Engineer: The target is a STAS domain-containing protein from an unclassified Rhodococcus: MTSHTPSTDQLPISFTIDAPVTGSPTLTVHGDVDLVTAFEFETALRHRLAVSALVLDLGGVEFFSSAGVTAIENALAESPHAIDSVIAPSMRVRRTLGVLELDRLVPITVGE

The starting nanobody, numbered sequentially along its chain, is: EVQLVESGGGLVQAGGSLRLSCVASGITINGYLMAWYRQPPGNERDWVATISPRGTKYADSVKGRFTVSRDNAKNTLYLQMNSLEPEDTATYYCWDYFRKIWGQGTLVTVSS

Co-folded model of the target and the binder:
Amino acid sequence: MTSHTPSTDQLPISFTIDAPVTGSPTLTVHGDVDLVTAFEFETALRHRLAVSALVLDLGGVEFFSSAGVTAIENALAESPHAIDSVIAPSMRVRRTLGVLELDRLVPITVGE
Amino acid sequence: EVQLVESGGGLVQAGGSLRLSCVASGITINGYLMAWYRQPPGNERDWVATISPRGTKYADSVKGRFTVSRDNAKNTLYLQMNSLEPEDTATYYCWDYFRKIWGQGTLVTVSS
């Protein structure tokens, strides 16, 4: 089939933001964080960290590679604002983040 | 309690060098993302340099002139500043991204 119903909506990674009246906003990541998506992930972090601290919710993430850790480190390096915590969607993801040593860069909690 | 204390600032002529120290107490800095920032008189804090186990990064304005390093035995972060310019005049702070603490600052004045 040469037609192509275009897959209308699928970005490999996307983000939602919930900005409460008080406290830090939550940036929720949808999709996997890998070498293909790391640049867009880093860019989103830089934009939000330029304005305020944030909570990073990995609730829509199944796979998180070392490229994601590098993206977080790069985004933090130039910002006076911090990531207050990273929310892992499961203990399995939390364990993966620990192997990658993300827990030395930011606090991690489990949202299950 | 937990503190970061900077020292080594002072008055220096343009073209000179200084080494700043940031001594941590109550925490270890080894293995964590740490940074130097500076606040020129009457301005906001600007990022200068960052160090972690994965490497170092520098603001374009200081690259090639400044070097960040650490000494695990002394629990101390350093900033070696060479070829100083009047525009480097600022209060210099160390920052711990994970614990979200600033040092109290050390003043560097570079005269023409």
């Amino acid at each position: 089939m040469t037609s192509h119903t275009p897959s209308t909506d699928q970005l490999p990674i996307s983000f939602t933001i919930d900005a409460p009246v008080t406290g830090s906003p939550t940036l929720t990541v949808h999709g996997d964080v890998d070498l293909v998506t790391a640049f867009e992930f880093e860019t989103a972090l830089r934009h939000r960290l330029a304005v305020s601290a944030l909570v990073l919710d990995l609730g829509g993430v199944e796979f998180f590679s070392s490229a994601g850790v590098t993206a977080i480190e790069n985004a933090l390096a130039e910002s006076p604002h911090a990531i207050d915590s990273v929310i892992a969607p499961s203990m399995r993801v939390r364990r993966t983040l620990g192997v990658l040593e993300l827990d030395r860069l930011v606090p991690i909690t489990v949202g299950e | 309690e937990v503190q970061l204390v900077e020292s080594g600032g002072g008055l220096v002529q343009a073209g000179g060098s200084l080494r700043l120290s940031c001594v941590a107490s109550g925490i270890t800095i080894n293995g964590y993302l740490m940074a130097w920032y500076r606040q020129p008189p009457g301005n906001e804090r600007d990022w200068v340099a960052t160090i972690s186990p994965r490497g170092t990064k520098y603001a374009d304005s200081v690259k090639g002139r400044f070097t960040v390093s650490r000494d695990n035995a002394k629990n101390t972060l350093y900033l070696q500043m060479n070829s100083l310019e009047p525009e480097d005049t600022a209060t210099y702070y160390c920052w711990d991204y994970f614990r979200k603490i600033w040092g109290q600052g050390t003043l560097v004045t570079v005269s023409s």

Analyst: Every structure and outcome here is a computed prediction, not a measurement.

Engineer: What do L33M, S52A and F98Y do to the nanobody?

Analyst: Predicted binding is essentially unchanged. In CDR1, Met33 adds contact with the target's Ala77, and in CDR3, Tyr98 adds its Asp103. In CDR2, Ala52 lacks the hydroxyl that hydrogen-bonded to target Glu73. Gains and loss may cancel, and the start remains the parent sequence.

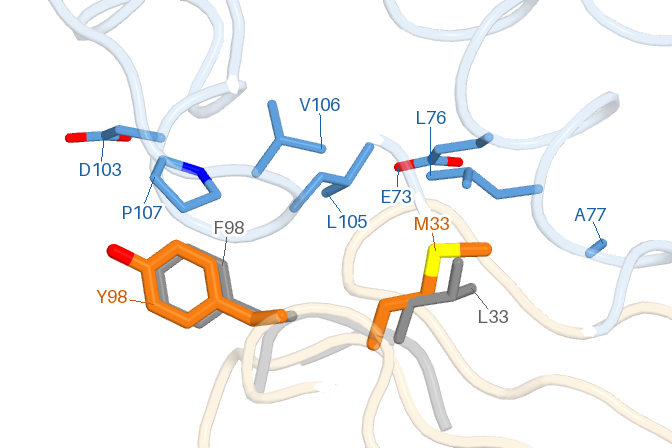
F98Y and L33M near target Glu73, Ala77 and Asp103, with old side chains gray, new ones orange and target residues blue. Each close-up shows one of several predicted models, with close polar atoms joined by dashes; the text counts only contacts that most of the models share.

Engineer: What about P53Y, Y97H and F98I?

Analyst: Predicted affinity rises, and this becomes the parent sequence. CDR2's Pro53 had no stable contact, whereas Tyr53 lies against target Glu101, Arg104 and Leu105 and hydrogen-bonds to the backbone of Leu100 and Glu101. His97 trades a backbone bond at target Ala77 for one at Ser79, and Ile98 gives up target Val106 and Pro107. The binder's Leu33 also gains a backbone-to-backbone bond with Arg104. Tyr53 plausibly helps, though it is not isolated.

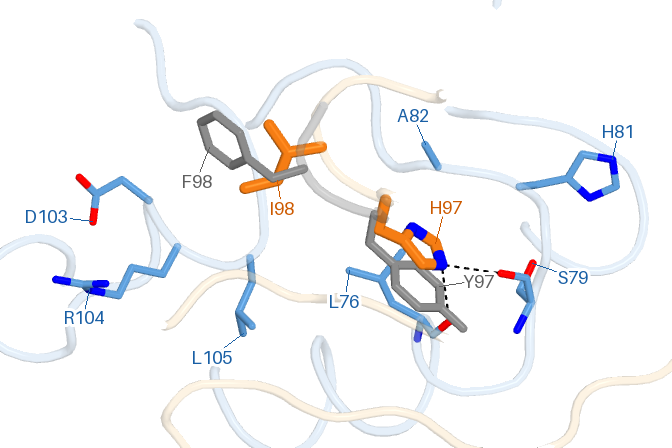
Y97H and F98I with target Leu76, Ser79, Arg104 and Leu105.

Engineer: And Y32W with T50Y?

Analyst: The modelled interaction gets much weaker. Trp32 rests on target Arg104 as Tyr32 did. In CDR2, Tyr50 replaces threonine's bond to the target's Ala77 backbone with one to Glu73. The larger rings may fit poorly against the target's helices.

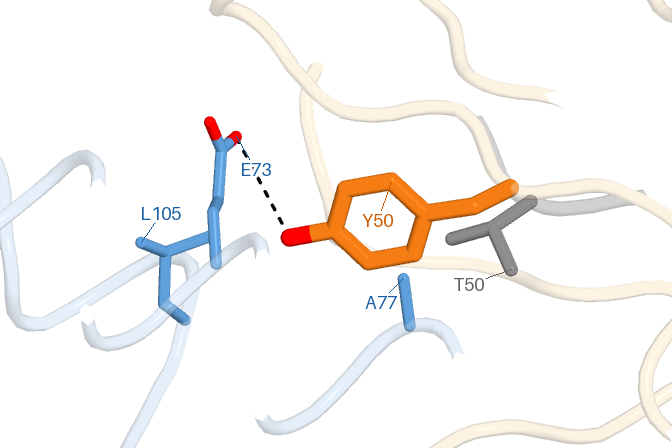
T50Y with target Glu73, Ala77 and Leu105.

Engineer: How do L33I and W95F fare?

Analyst: Predicted binding stays about level, so neither is kept. Ile33 preserves leucine's hydrophobic contact with target Leu76 and Leu105, and CDR3's Phe95 meets target Pro80 as tryptophan did.

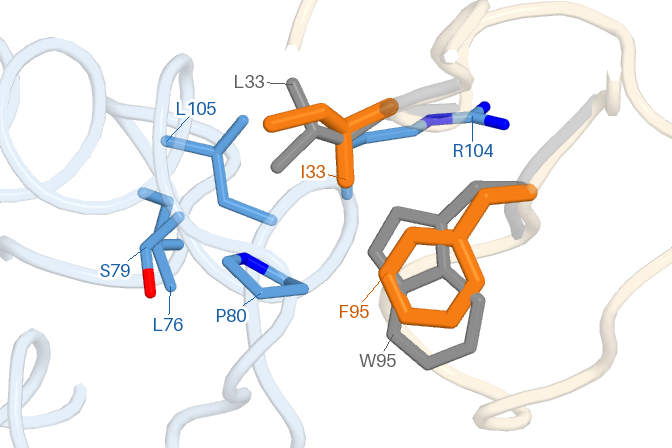
L33I and W95F with target Leu76, Pro80 and Leu105.

Engineer: Suppose we take G31D, R54N and I98Q.

Analyst: Predicted affinity falls. Asn54 still hydrogen-bonds to target Glu73, but loses arginine's salt bridge and its reach to Val69 and Thr70. Polar Gln98 only grazes target Arg104 and Leu105, where isoleucine packed, and Asp31 finds no lasting partner. Both backbone bonds from CDR1 to Arg104 also disappear.

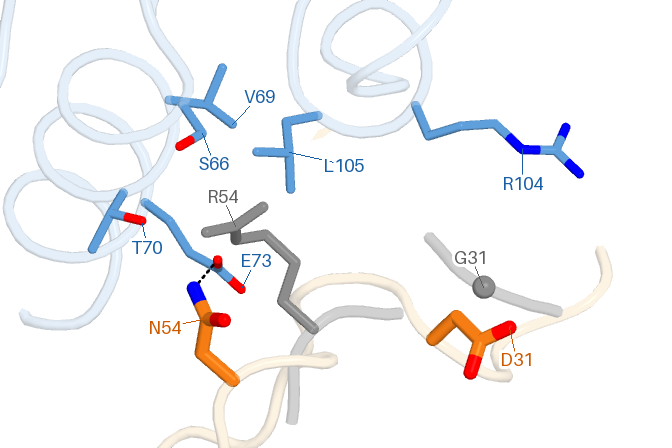
R54N and G31D with target Val69, Thr70, Glu73 and Arg104.

Engineer: What happens with Y32L, Y53T and R54T?

Analyst: Predicted binding is sharply reduced, with no reliable pose to inspect. The mutations remove two rings that lay against target Arg104 and the charge paired with its Glu73, so several supports may fail together.

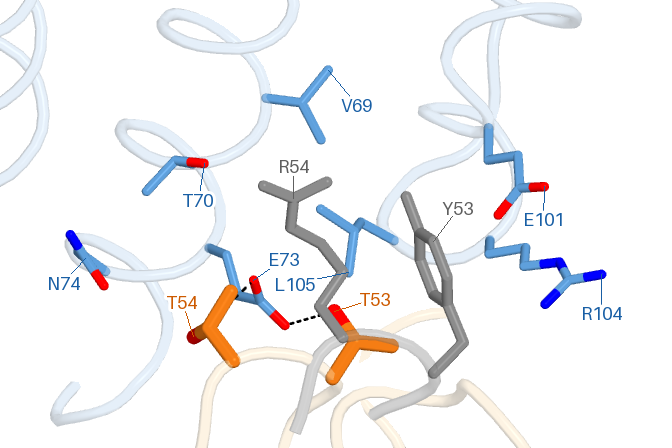
Y53T and R54T with target Glu73, Glu101, Arg104 and Leu105.

Engineer: How about N30G and Y53K?

Analyst: The pair is predicted to impair binding. Gly30 keeps the backbone bond to target Arg104. Lys53 gains a salt bridge with target Glu101, but loses tyrosine's backbone bonds and its packing on Arg104 and Leu105. It also puts positive charge beside Arg104, which may offset the new pairing.

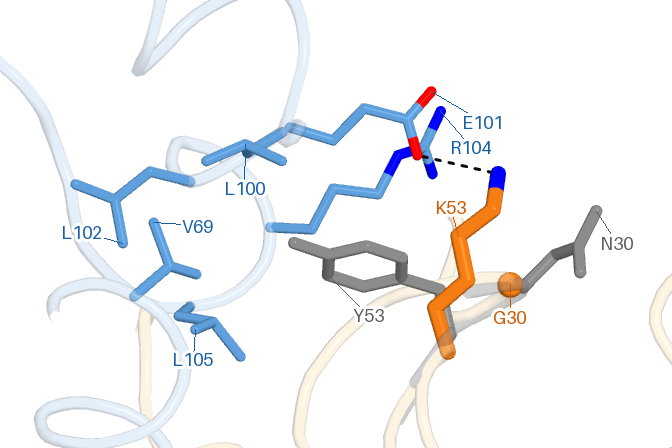
Y53K and N30G with target Leu100, Glu101 and Arg104.

Engineer: And L33F, R54K and K57G?

Analyst: The modelled interaction is far weaker, and the nanobody's placement is uncertain. Phe33 may crowd target Leu76 and Leu105, lysine offers Glu73 fewer hydrogen-bonding options than arginine, and Gly57 lacks the side chain that reached target Asn74 and Ala77. Their shares cannot be separated.

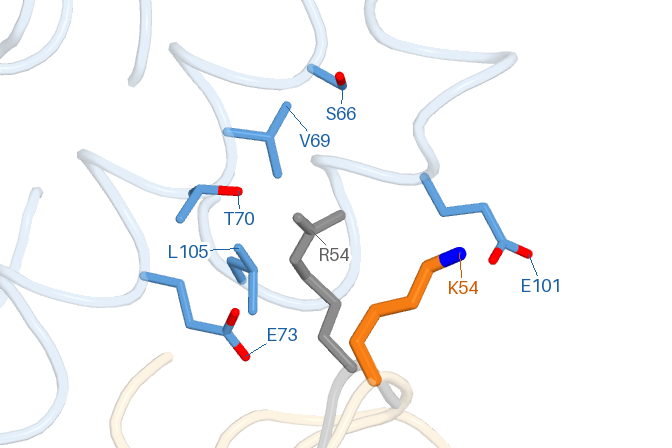
R54K, laid onto the earlier design's pose, with target Val69, Thr70 and Glu73.

Engineer: What do Y32F, S52K and R54L give?

Analyst: Predicted affinity drops steeply, and no trustworthy complex emerges. Ser52 and Arg54 both engaged target Glu73. Leucine cannot pair with that carboxylate, and lysine may be too long for position 52. Phe32 keeps the ring that met target Arg104 but drops its hydroxyl.

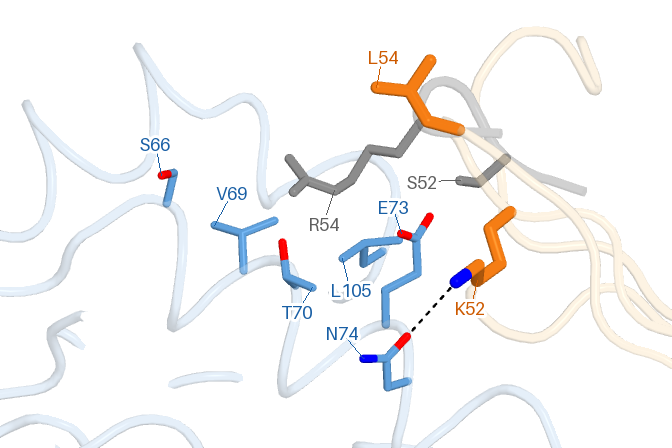
R54L and S52K with target Thr70, Glu73 and Asn74.

Engineer: Take L33Y, Y53F and K57R.

Analyst: This variant is predicted to bind much worse, without a dependable pose. Phe53 lacks the hydroxyl that probably bonded to the target's backbone, while Arg57 enlarges a side chain near target Asn74. Tyr33, like Phe33, may be too bulky beside target Leu76 and Leu105.

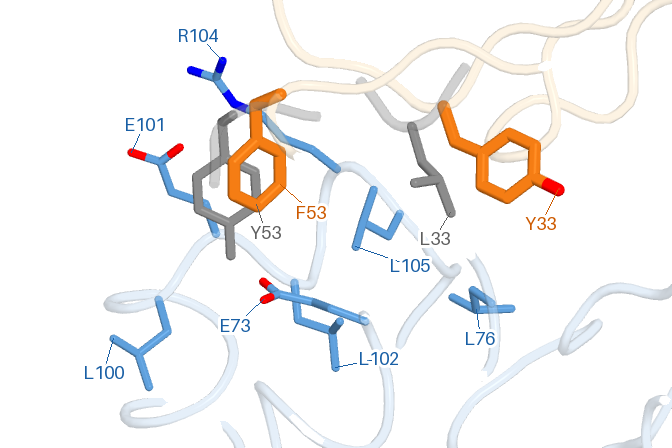
Y53F and L33Y with target Leu76, Leu100, Glu101 and Leu105.

Engineer: What about L33I with S52T?

Analyst: Predicted binding is improved, and both enter the parent sequence. Thr52 keeps serine's hydrogen bond to target Glu73 and adds packing against Glu73 and Leu105, presumably through its methyl group. Ile33 retains leucine's contacts, while Tyr53 loses its bond to target Glu101. L33I made no apparent difference alongside W95F, which points toward Thr52 or the combination.

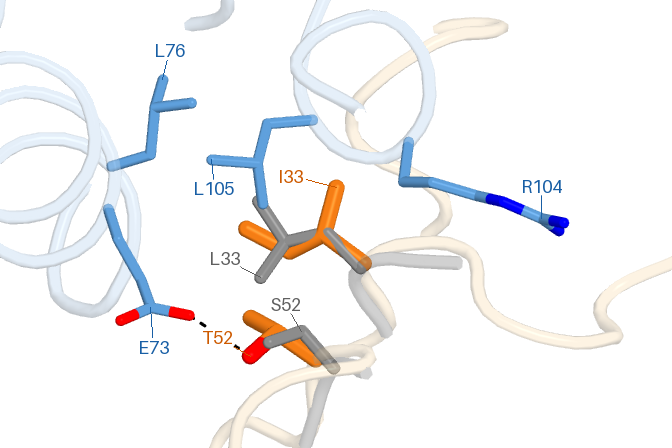
L33I and S52T with target Glu73, Leu76 and Leu105.

Engineer: And I33L with K57R?

Analyst: Predicted affinity falls a long way. Leu33 has the same partners as isoleucine. Arg57 stays on target Ala77 and bonds to Asn74, whereas this parent's Lys57 sits near the like-charged target Arg46. These contacts do not explain the loss.

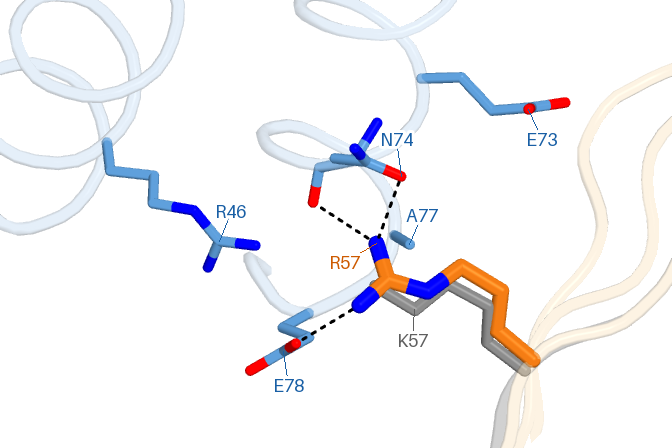
K57R with target Arg46, Asn74 and Ala77.

Engineer: How does N30D with K100P compare?

Analyst: Predicted binding is about the same, so the parent sequence stands. Asp30 maintains the backbone bond to target Arg104. CDR3's Pro100 stays against target Ala82 but forfeits lysine's salt bridge with Asp84. The binder's Trp95 gains contact with target Ser79 and His81, perhaps compensating.

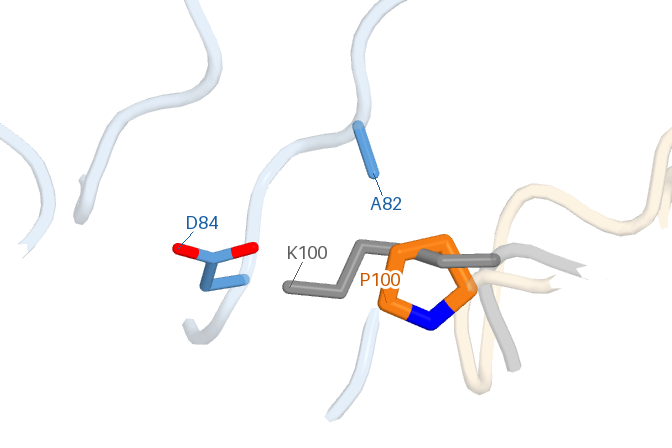
K100P with target Ala82 and Asp84.

Engineer: What about N30D, G31N and W95F?

Analyst: The modelled interaction gets weaker. This time Asp30 loses the backbone bond to target Arg104, a possible cause. Asn31 only brushes Arg104, as glycine did, and Phe95 takes over tryptophan's contact with target Pro80.

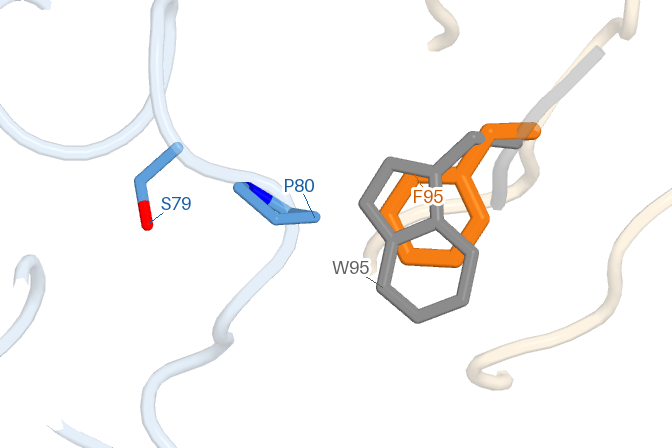
W95F with target Ser79 and Pro80.

Engineer: And Y32W, Y53D and I98V?

Analyst: They are predicted to impair binding severely. Asp53 abandons tyrosine's packing and its bond to target Leu100, and sets negative charge beside Glu101, where repulsion is likely. Trp32 remains on target Arg104, while Val98 shifts from Arg104 toward Val106 and Pro107.

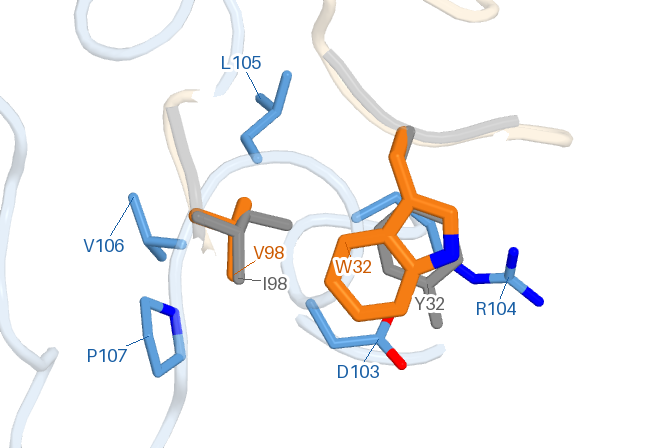
I98V and Y32W with target Arg104, Leu105, Val106 and Pro107.

Engineer: What follows from Y53L and R54N?

Analyst: Predicted binding is greatly reduced. Leu53 still touches target Glu101 and Arg104, but misses Leu105 and has no hydroxyl for the Leu100 backbone. Asn54 bonds to target Glu73 without reaching Val69 or Thr70. Both seem too short to cover the same surface.

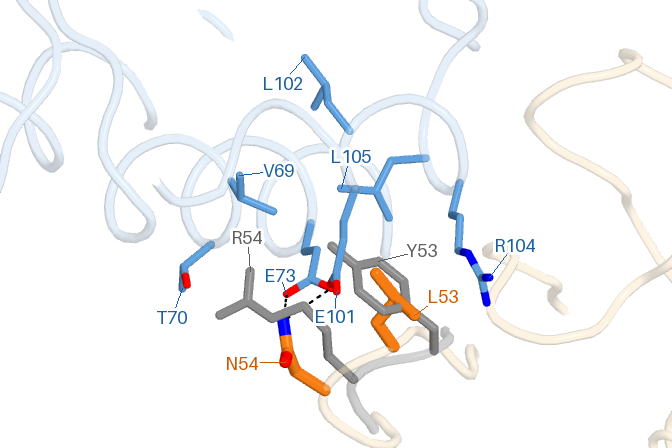
Y53L and R54N with target Val69, Thr70, Glu73 and Glu101.

Engineer: How about G31N, W95F and K100P?

Analyst: The variant is predicted to bind better and becomes the parent sequence. Asn31 still skims target Arg104, Phe95 meets Pro80, and Pro100 keeps Ala82 without the Asp84 salt bridge. The binder's Tyr32 gains a hydrogen bond to Arg104 as Asn30 loses its own. All three mutations appeared in rounds with no predicted gain, each time alongside N30D or L33I, so context seems to matter. The contacts do not single out a cause.

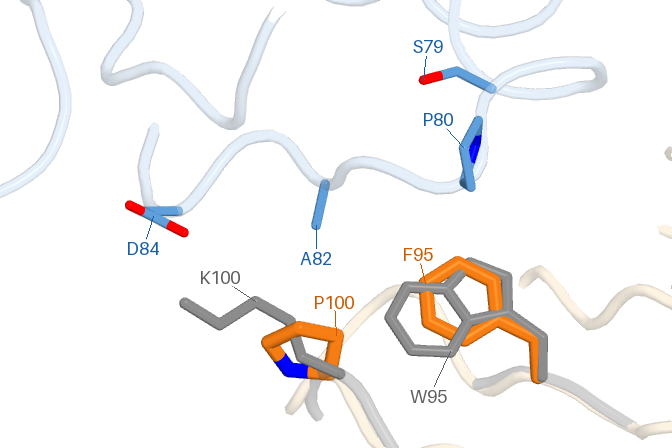
K100P and W95F with target Pro80, Ala82 and Asp84.

Engineer: Which design is best overall?

Analyst: That one, which is predicted to bind far better than the start. It carries G31N, L33I, S52T, P53Y, W95F, Y97H, F98I and K100P: EVQLVESGGGLVQAGGSLRLSCVASGITINNYIMAWYRQPPGNERDWVATITYRGTKYADSVKGRFTVSRDNAKNTLYLQMNSLEPEDTATYYCFDHIRPIWGQGTLVTVSS

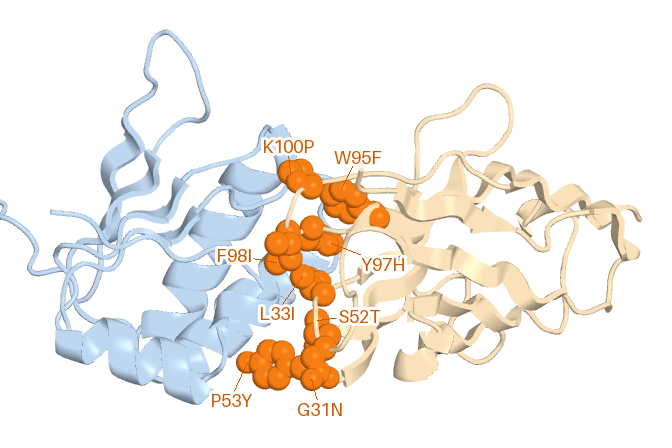
The whole final complex, with the target pale blue, the binder pale orange and side chains that differ from the start as orange spheres.

Engineer: What does this target want from a binder?

Analyst: The predictions favor hydrophobic packing around its Leu76 and Leu105, ringed by hydrogen bonds. On the binder, that means aliphatic Ile33 and Ile98, Tyr32 against target Arg104, and Tyr53 reaching the Leu100 backbone. Target Glu73 suits a small hydroxyl-bearing residue at 52, preferably threonine, and arginine at 54. Framework Tyr37 and Trp47, with Thr50 and His97, bond to the target's backbone from Leu76 to Ser79, while a ring at 95 covers Pro80.

The predictions disfavor variants with aromatics at 33 or 50, or with Tyr32, Tyr53, Arg54 or Lys57 replaced, especially by a charge at 53, between target Glu101 and Arg104. Because mutations always came in groups, these preferences remain inferences.